The target is a DNA-binding domain. Its binding site for the design spans parts of its helices and the adjoining loops.

Target sequence: MSDRWVSVEEIAEYLGVSKDTVYGWIAKKDMPAHKVGRLWKFKTDEVDDWVRNGKASDDQKENEAAEPVSHKRKHAGGEKADG

The starting design is a helical minibinder of 86 residues: SEELKRAISGTRPLIRRHRNQLRRLRKSLDSPENRRRFRRVLRNMRRNRRELRALLREAGLEEEAAAEEARAAEEEEEEEKALAAQ

A model of the two together, with the target as the first chain:
Amino acid sequence: MSDRWVSVEEIAEYLGVSKDTVYGWIAKKDMPAHKVGRLWKFKTDEVDDWVRNGKASDDQKENEAAEPVSHKRKHAGGEKADG
Amino acid sequence: SEELKRAISGTRPLIRRHRNQLRRLRKSLDSPENRRRFRRVLRNMRRNRRELRALLREAGLEEEAAAEEARAAEEEEEEEKALAAQ
Repeated sequence: MSDRWVSVEEIAEYLGVSKDTVYGWIAKKDMPAHKVGRLWKFKTDEVDDWVRNGKASDDQKENEAAEPVSHKRKHAGGEKADG
Repeated sequence: SEELKRAISGTRPLIRRHRNQLRRLRKSLDSPENRRRFRRVLRNMRRNRRELRALLREAGLEEEAAAEEARAAEEEEEEEKALAAQ
């Protein structure tokens, strides 16, 4: 419906984290996400508000410093959205 | 004021992560896809830096806002040079 829906890959870039981190935030930090069919979609305005509420900042400090690890963990995205 | 504190604390790490993304992407700017990503991340970082400065001013933290403004001006010149070199 809206041109402003973005994918997991796009929101990971937007937040400066890996896709695995995004999946973890959906499951554990209530990151706002919308399930369209079987795909996760995001609205950047909602994610911006979520970031400004500080929900990711404590864990982000550790991720920010450590993002040298690449390609080792790609399996975090298997969790379903419960509706 | 608590909302401002949360927003400030949430925005600073985002800017630092964007800075790290740009550092990594600079190593691969021979890829058209990575140049497009660099421009997107740069746009996102600059927007968030403006938001951070506005939040700091609203919170009365004007010395911090001025420091961020000065740093942003320096970084913007470096970023423009990196893009022009491509």

All structures and outcomes here are computed, and none has been tested by experiment.

At the start, the binder's first helix lies along target residues E13 to V17 and also reaches target R52 and N53. Its second helix meets target E13, Y14 and D48. Each variant is made from, and compared with, the working design, meaning the best one so far.

The first variant is E3Q+R47H+N48H. Binder R47 hydrogen-bonds to target Y14 and forms a salt bridge with target D48, while binder E3 and N48 have no lasting contacts. Predicted binding is weaker. Both histidines rest against target Y14, and H47 hydrogen-bonds to it and to D48, but the binder shifts and loses the hydrogen bonds from its A7 and R17 to the target backbone. Binder E51 also ends up near target D48, where like charges may repel.

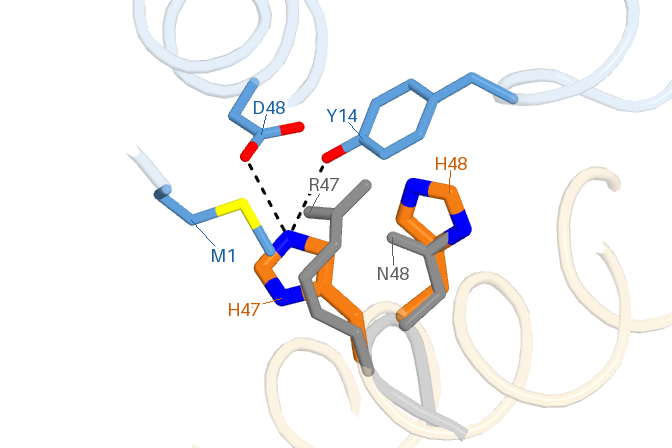
R47H+N48H near target M1, Y14 and D48, with old side chains in gray, new ones in orange and target residues in blue. Here and below, any dashes link polar atoms that lie close in one sampled model; the description keeps to bonds found in a majority of the models.

In R6K+P13Y+N48H, the replaced R6 lies against target N53, P13 grazes target Q60, and N48 has no regular partner. The variant is inferior by the score. Binder K6 keeps the N53 contact, Y13 reaches target W25, A56 and S57, and H48 meets target Y14. As the binder shifts, its R17 leaves target V17 and moves its hydrogen bond from the backbone of L15 to that of G16. These contacts do not readily explain the loss.

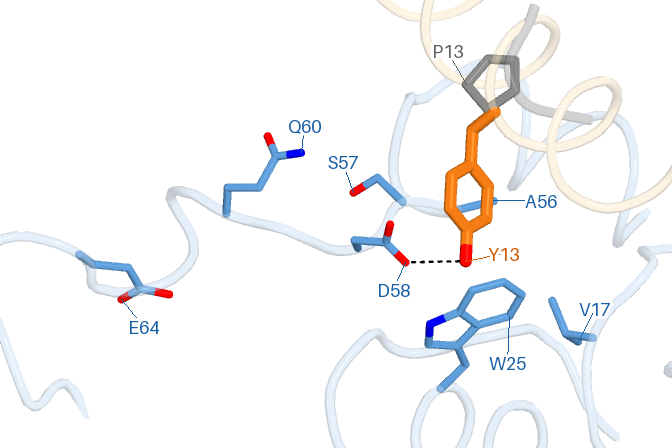
P13Y with nearby target residues, including W25, A56 and S57.

L14F+R16Y+R17M alters the middle of the first helix. Binder L14 touches target L15, R16 has no stable contact, and R17 hydrogen-bonds to the L15 backbone while lying across target G16 and V17. This is expected to be a much weaker binder, and it cannot be placed reliably on the target. One possible cause is that methionine cannot donate arginine's hydrogen bond.

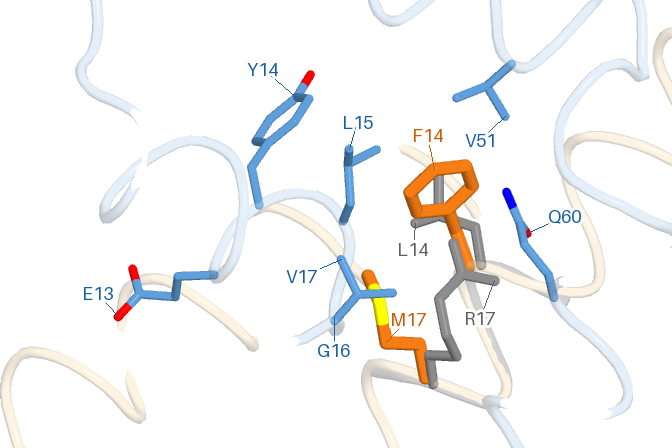
L14F+R17M overlaid on the starting pose, near target L15, G16 and V17.

R6K+P13Y+Q21N again changes the residues facing target N53 and Q60, along with binder Q21, which hydrogen-bonds to the backbone of target E13 and touches G16. Predicted binding is much stronger, and this becomes the working design. Binder Y13 lies against target W25, A56, S57 and D58 and hydrogen-bonds to D58. In the shifted pose, the shorter N21 bonds to the target G16 backbone, while binder N44 takes over the E13 backbone. R6K+P13Y fared poorly alongside N48H, so the difference lies in adding Q21N, keeping N48, or both.

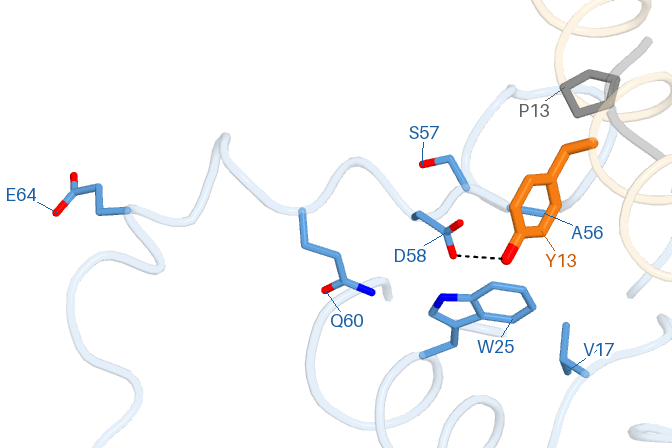
P13Y beside target W25, A56, S57 and D58.

L14R+R24Q+R40A is made on this new background, where binder L14 contacts target L15 and V51, R40 forms a salt bridge with target E13, and R24 has no settled partner. The mutations are predicted to diminish binding greatly, and no dependable pose emerges. Placing a charge against two nonpolar side chains and removing a salt bridge could each be costly.

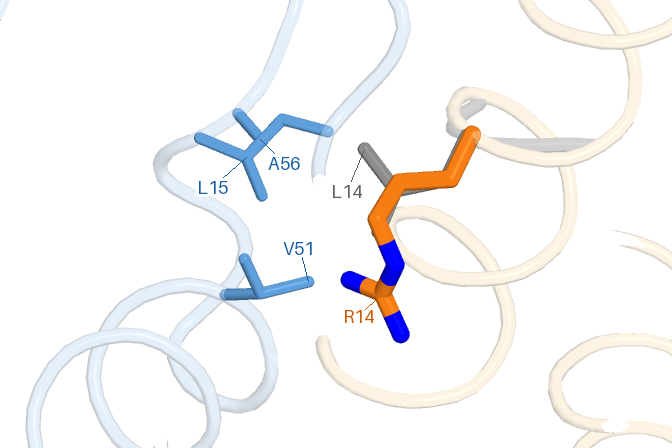
L14R overlaid on the working design's pose, near target L15, V51 and A56.

Y13W+L14V+R24Y enlarges the ring beside target W25, shortens the side chain facing target L15 and V51, and replaces the unengaged binder R24. By the score it is far inferior, with its position on the target uncertain. Tryptophan may not fit where tyrosine does, and valine, which also favors helices less than leucine, may fall short of the nonpolar patch.

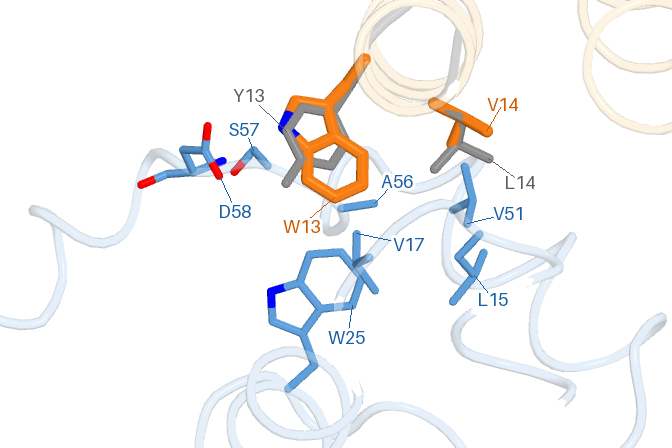
Y13W+L14V on the working design's pose, with target L15, W25 and V51.

Y13R+R40K+E51N changes the same tyrosine and two salt-bridging residues, binder R40 and E51, which pair with target E13 and R52 respectively. Predicted binding is far weaker. The binder adopts a different pose in which none of the new residues holds a contact. Losing the aromatic ring and disturbing both ion pairs plausibly leaves too little to fix its orientation.

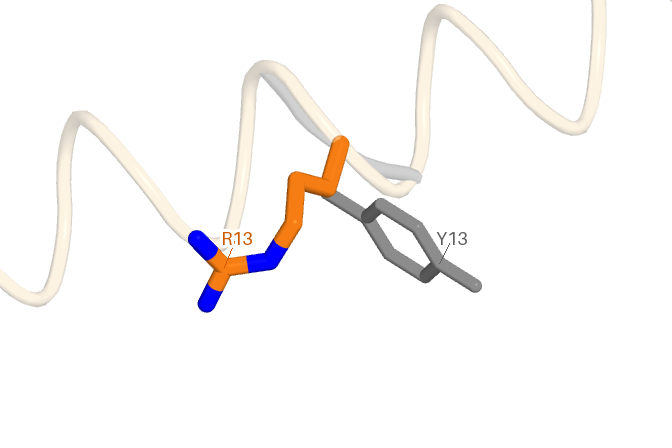
Y13R with the old binder laid onto the new pose and no target residue near enough to draw.

In R17L+R24S+N44H, the outgoing R17 and N44 hydrogen-bond to the backbone of target G16 and E13 respectively, whereas R24 makes no persistent contact. A much weaker binder is expected, and the model finds no convincing placement. Exposed backbone suits polar partners, so leucine is probably a poor match, though histidine may contribute too.

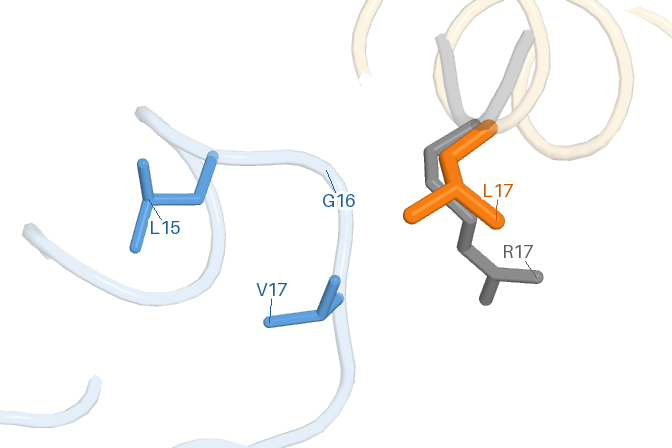
R17L on the working design's pose, beside target L15, G16 and V17.

Y13F+R47K+E51I removes the tyrosine hydroxyl near target D58 and replaces the residues that touch target Y14 and pair with target R52. The result is far inferior by the score. Binder F13 now touches target V51 and D58 but not W25, K47 forms salt bridges with target D45 and D48, and I51 leans on target R52. The binder shifts, and its H18 loses a hydrogen bond to the target Y14 backbone. The new ion pairs apparently cannot repay these losses.

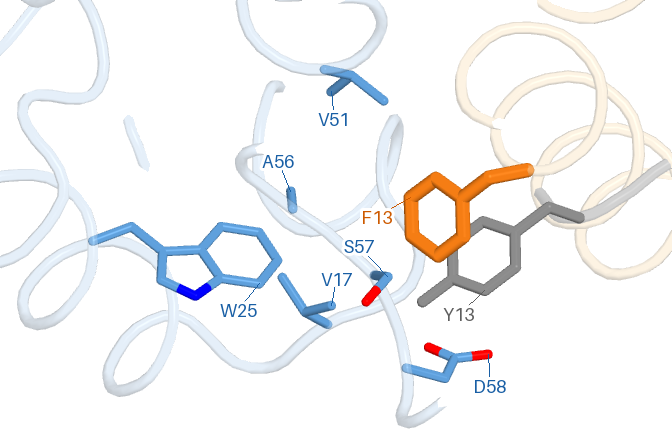
Y13F among target residues including W25, V51 and D58.

A7S+Y13F+H18K combines the same ring change with mutations at two backbone contacts. Binder A7 sits against target R52, their backbones hydrogen-bonded, and binder H18 bonds to the target Y14 backbone and touches L15. This set is predicted to diminish binding sharply. No trustworthy pose results, so disruption of those close polar contacts is only a possible explanation.

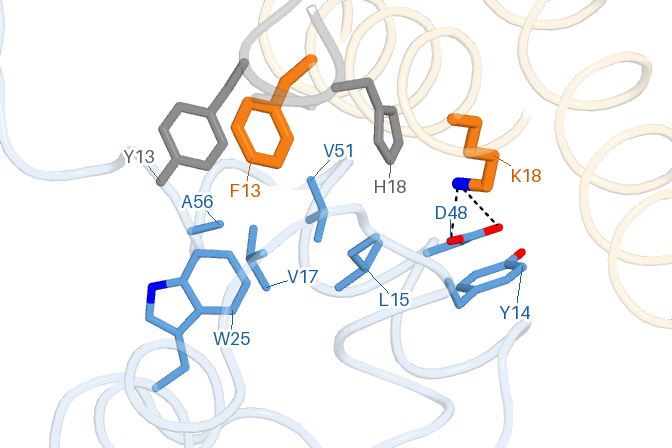
Y13F+H18K with target Y14, L15 and W25 among the surrounding residues.

K6Y+Y13S+R47L replaces side chains resting on target N53, W25 and Y14 respectively. Predicted binding is much weaker, and the arrangement of the complex is unresolved. Serine has a hydroxyl but is probably too short to cover the surface that the tyrosine ring spans.

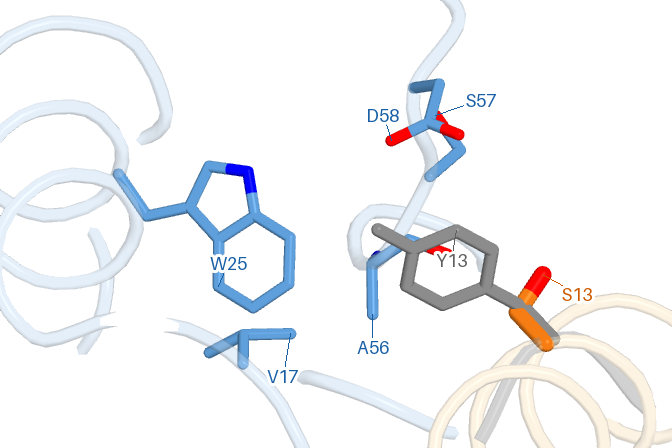
Y13S on the working design's pose, near target W25, A56, S57 and D58.

K6E+A7T+N44Q acts on the binder's contacts with target N53, R52 and the E13 backbone. The variant is expected to bind far more weakly and has no well-defined pose. Branched threonine could hinder the close approach of the two backbones, but the charge reversal and the longer amide are also candidates.

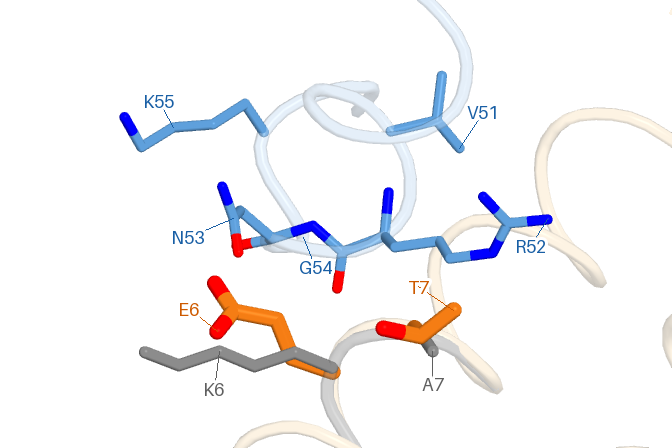
K6E+A7T on the working design's pose, along target V51 to K55.

E3L+G10Q+T11N changes residues that only brush the target: binder E3 at target R52, G10 at target V51 and A56, and T11 at V51. It is far inferior by the score, and its placement is unreliable. Polar amides may be ill suited to the nonpolar surface around target V51, where they would shed water with few hydrogen bonds in return.

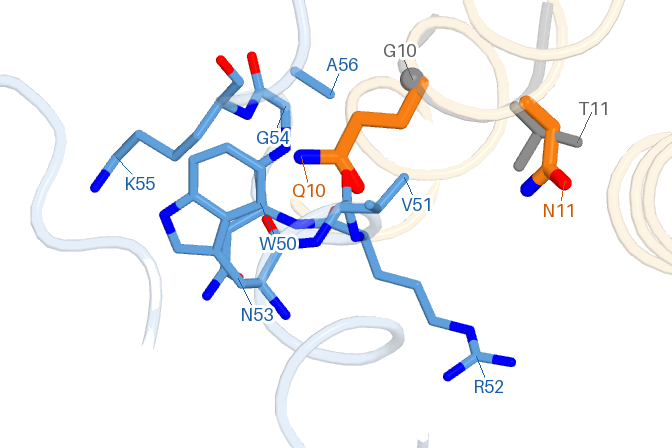
G10Q+T11N on the working design's pose, along target W50 to A56.

In L14I+R17F+N21L, the original leucine contacts target L15 and V51, and binder R17 and N21 both hydrogen-bond to the target G16 backbone. Predicted binding is much weaker, with no clear binding geometry. Neither phenylalanine nor leucine can donate a side-chain hydrogen bond, which likely leaves the target loop without its partners.

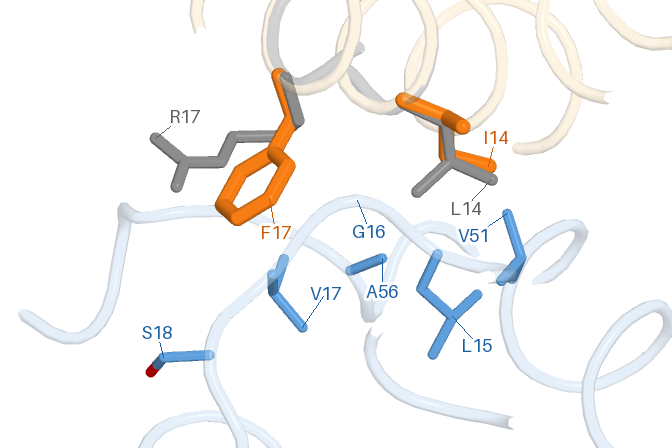
L14I+R17F on the working design's pose, near target L15, G16, V17 and V51.

Y13F+L14F+R17N alters the residues facing target W25 and D58, L15 and V51, and G16. Together the mutations are predicted to diminish binding greatly. Binder F14 touches target L15, V17, W25 and V51, but F13 retains only W25, and N17 touches target G16 without a hydrogen bond. Broader nonpolar contact seemingly fails to offset what the neighboring positions lose.

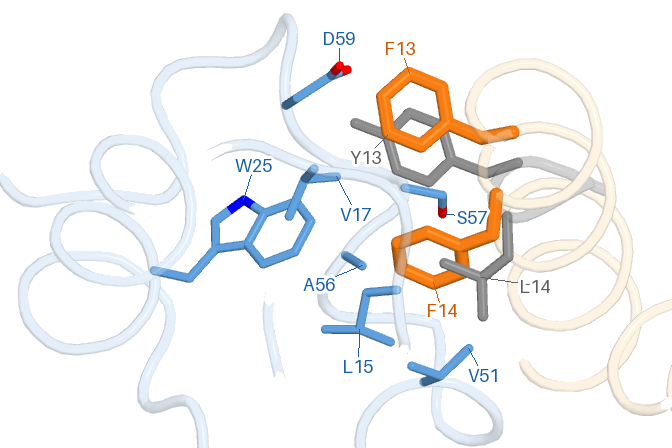
Y13F+L14F with target L15, V17, W25 and V51.

K6R+Y13F+R17N repeats two of those mutations, leaves binder L14 alone, and restores arginine at the position touching target N53. It is expected to be a far weaker binder. The pose is different: binder R6 skims target R52 to G54, F13 skims target L15 and V51, and N17 bonds to the L15 backbone. The shared Y13F+R17N pair thus appears unfavorable with or without L14F.

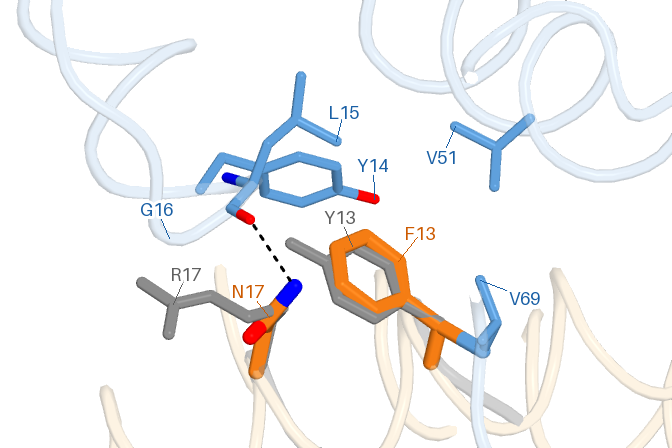
Y13F+R17N with the old binder laid onto the new pose, near target L15, G16 and V51.

A7E+L14Y+N21H puts larger side chains at the contacts with target R52, with L15 and V51, and with the G16 backbone. By the score the variant is far inferior, and no credible pose is found. Crowding may be responsible, outweighing any attraction between the glutamate and target R52.

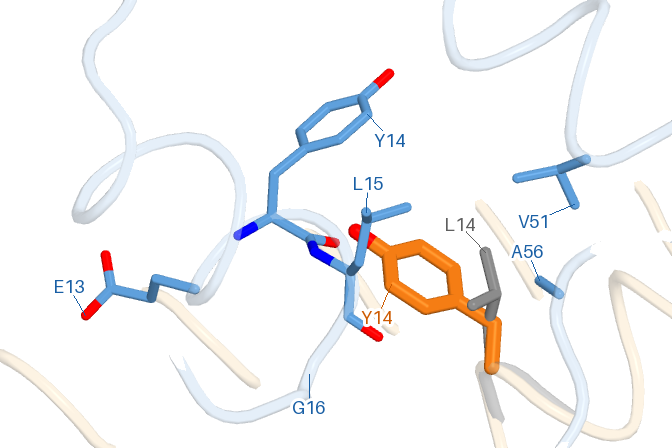
L14Y on the working design's pose, near target L15, G16 and V51.

E3Q+G10M+L14I changes binder E3, lightly touching target R52, G10, lightly touching target V51 and A56, and L14, against target L15 and V51. It is superior by the score and becomes the working design. Binder M10 nestles against target W25, V51 and A56, Q3 meets target N53, and I14 keeps target L15. Binder K6 gains target G54 and S57, although Y13 loses S57 and its hydrogen bond to target D58. Methionine probably fills nonpolar space that glycine leaves empty, but no variant isolates its effect.

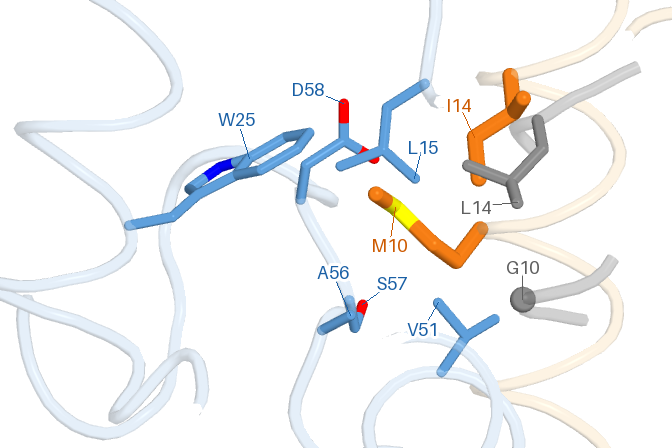
G10M+L14I with target L15, W25, V51 and A56.

I14Y+N21Q+L55D replaces the isoleucine on target L15, the asparagine bonded to the target G16 backbone, and a leucine just within reach of target R52. Predicted binding is much weaker. The new tyrosine touches target Y14, L15 and V51 and hydrogen-bonds to D48, but binder Q21 makes no hydrogen bond to G16, and D55 has no lasting contact. The binder shifts, its K6 leaving target G54 and S57 and its A7 no longer resting against R52. The bulky ring may push the helix out of register.

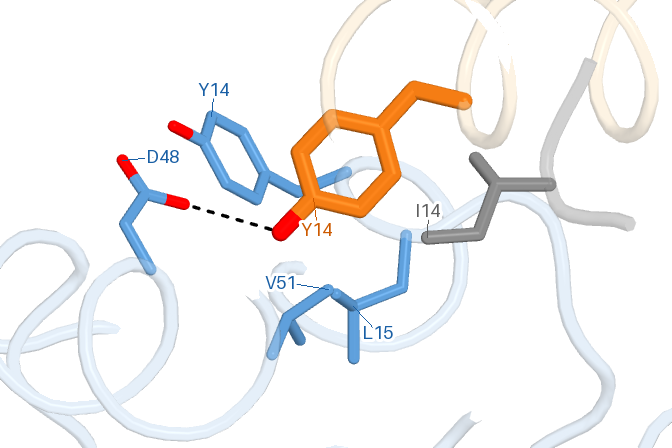
Binder mutation I14Y with target Y14, L15, D48 and V51.

The best design overall carries E3Q+R6K+G10M+P13Y+L14I+Q21N, and its predicted binding is much stronger than that of the starting design.

Final sequence: SEQLKKAISMTRYIIRRHRNNLRRLRKSLDSPENRRRFRRVLRNMRRNRRELRALLREAGLEEEAAAEEARAAEEEEEEEKALAAQ

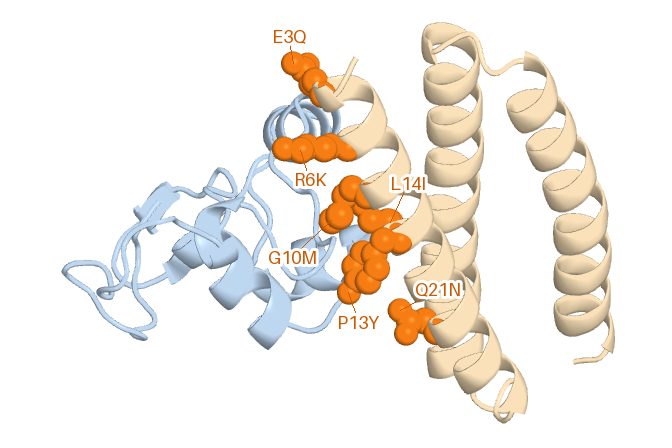
The final complex, with the target in pale blue, the binder in pale orange and side chains that differ from the start as orange spheres.

Against this target, the predictions favor a first helix that covers the nonpolar patch formed by target L15, W25, V51 and A56. That means a flexible hydrophobic residue such as methionine at binder position 10, tyrosine at 13, and leucine or isoleucine at 14. Every variant that replaces binder Y13 has much weaker predicted binding, although its hydrogen bond to target D58 is absent from the best design and is unlikely to be the whole reason.

Around this patch, the predictions favor hydrogen bonds to the target backbone: binder R17 and N21 to target G16, H18 to target Y14, and N44 to target E13. A small alanine at binder position 7 sits close to target R52, and binder S9 bonds to target D59. The second helix supplies complementary charges, with binder R40 facing target E13, and binder E51 and E58 facing target R52.

The predictions disfavor variants with aromatic or charged residues at binder position 14, nonpolar residues at 17 or 21, larger residues at 7, or histidine at 48. Because the mutations come in groups, these preferences are inferences from combinations. Across them, added contacts tend not to raise predicted binding when they come at the cost of hydrogen bonds to the target backbone that nothing replaces.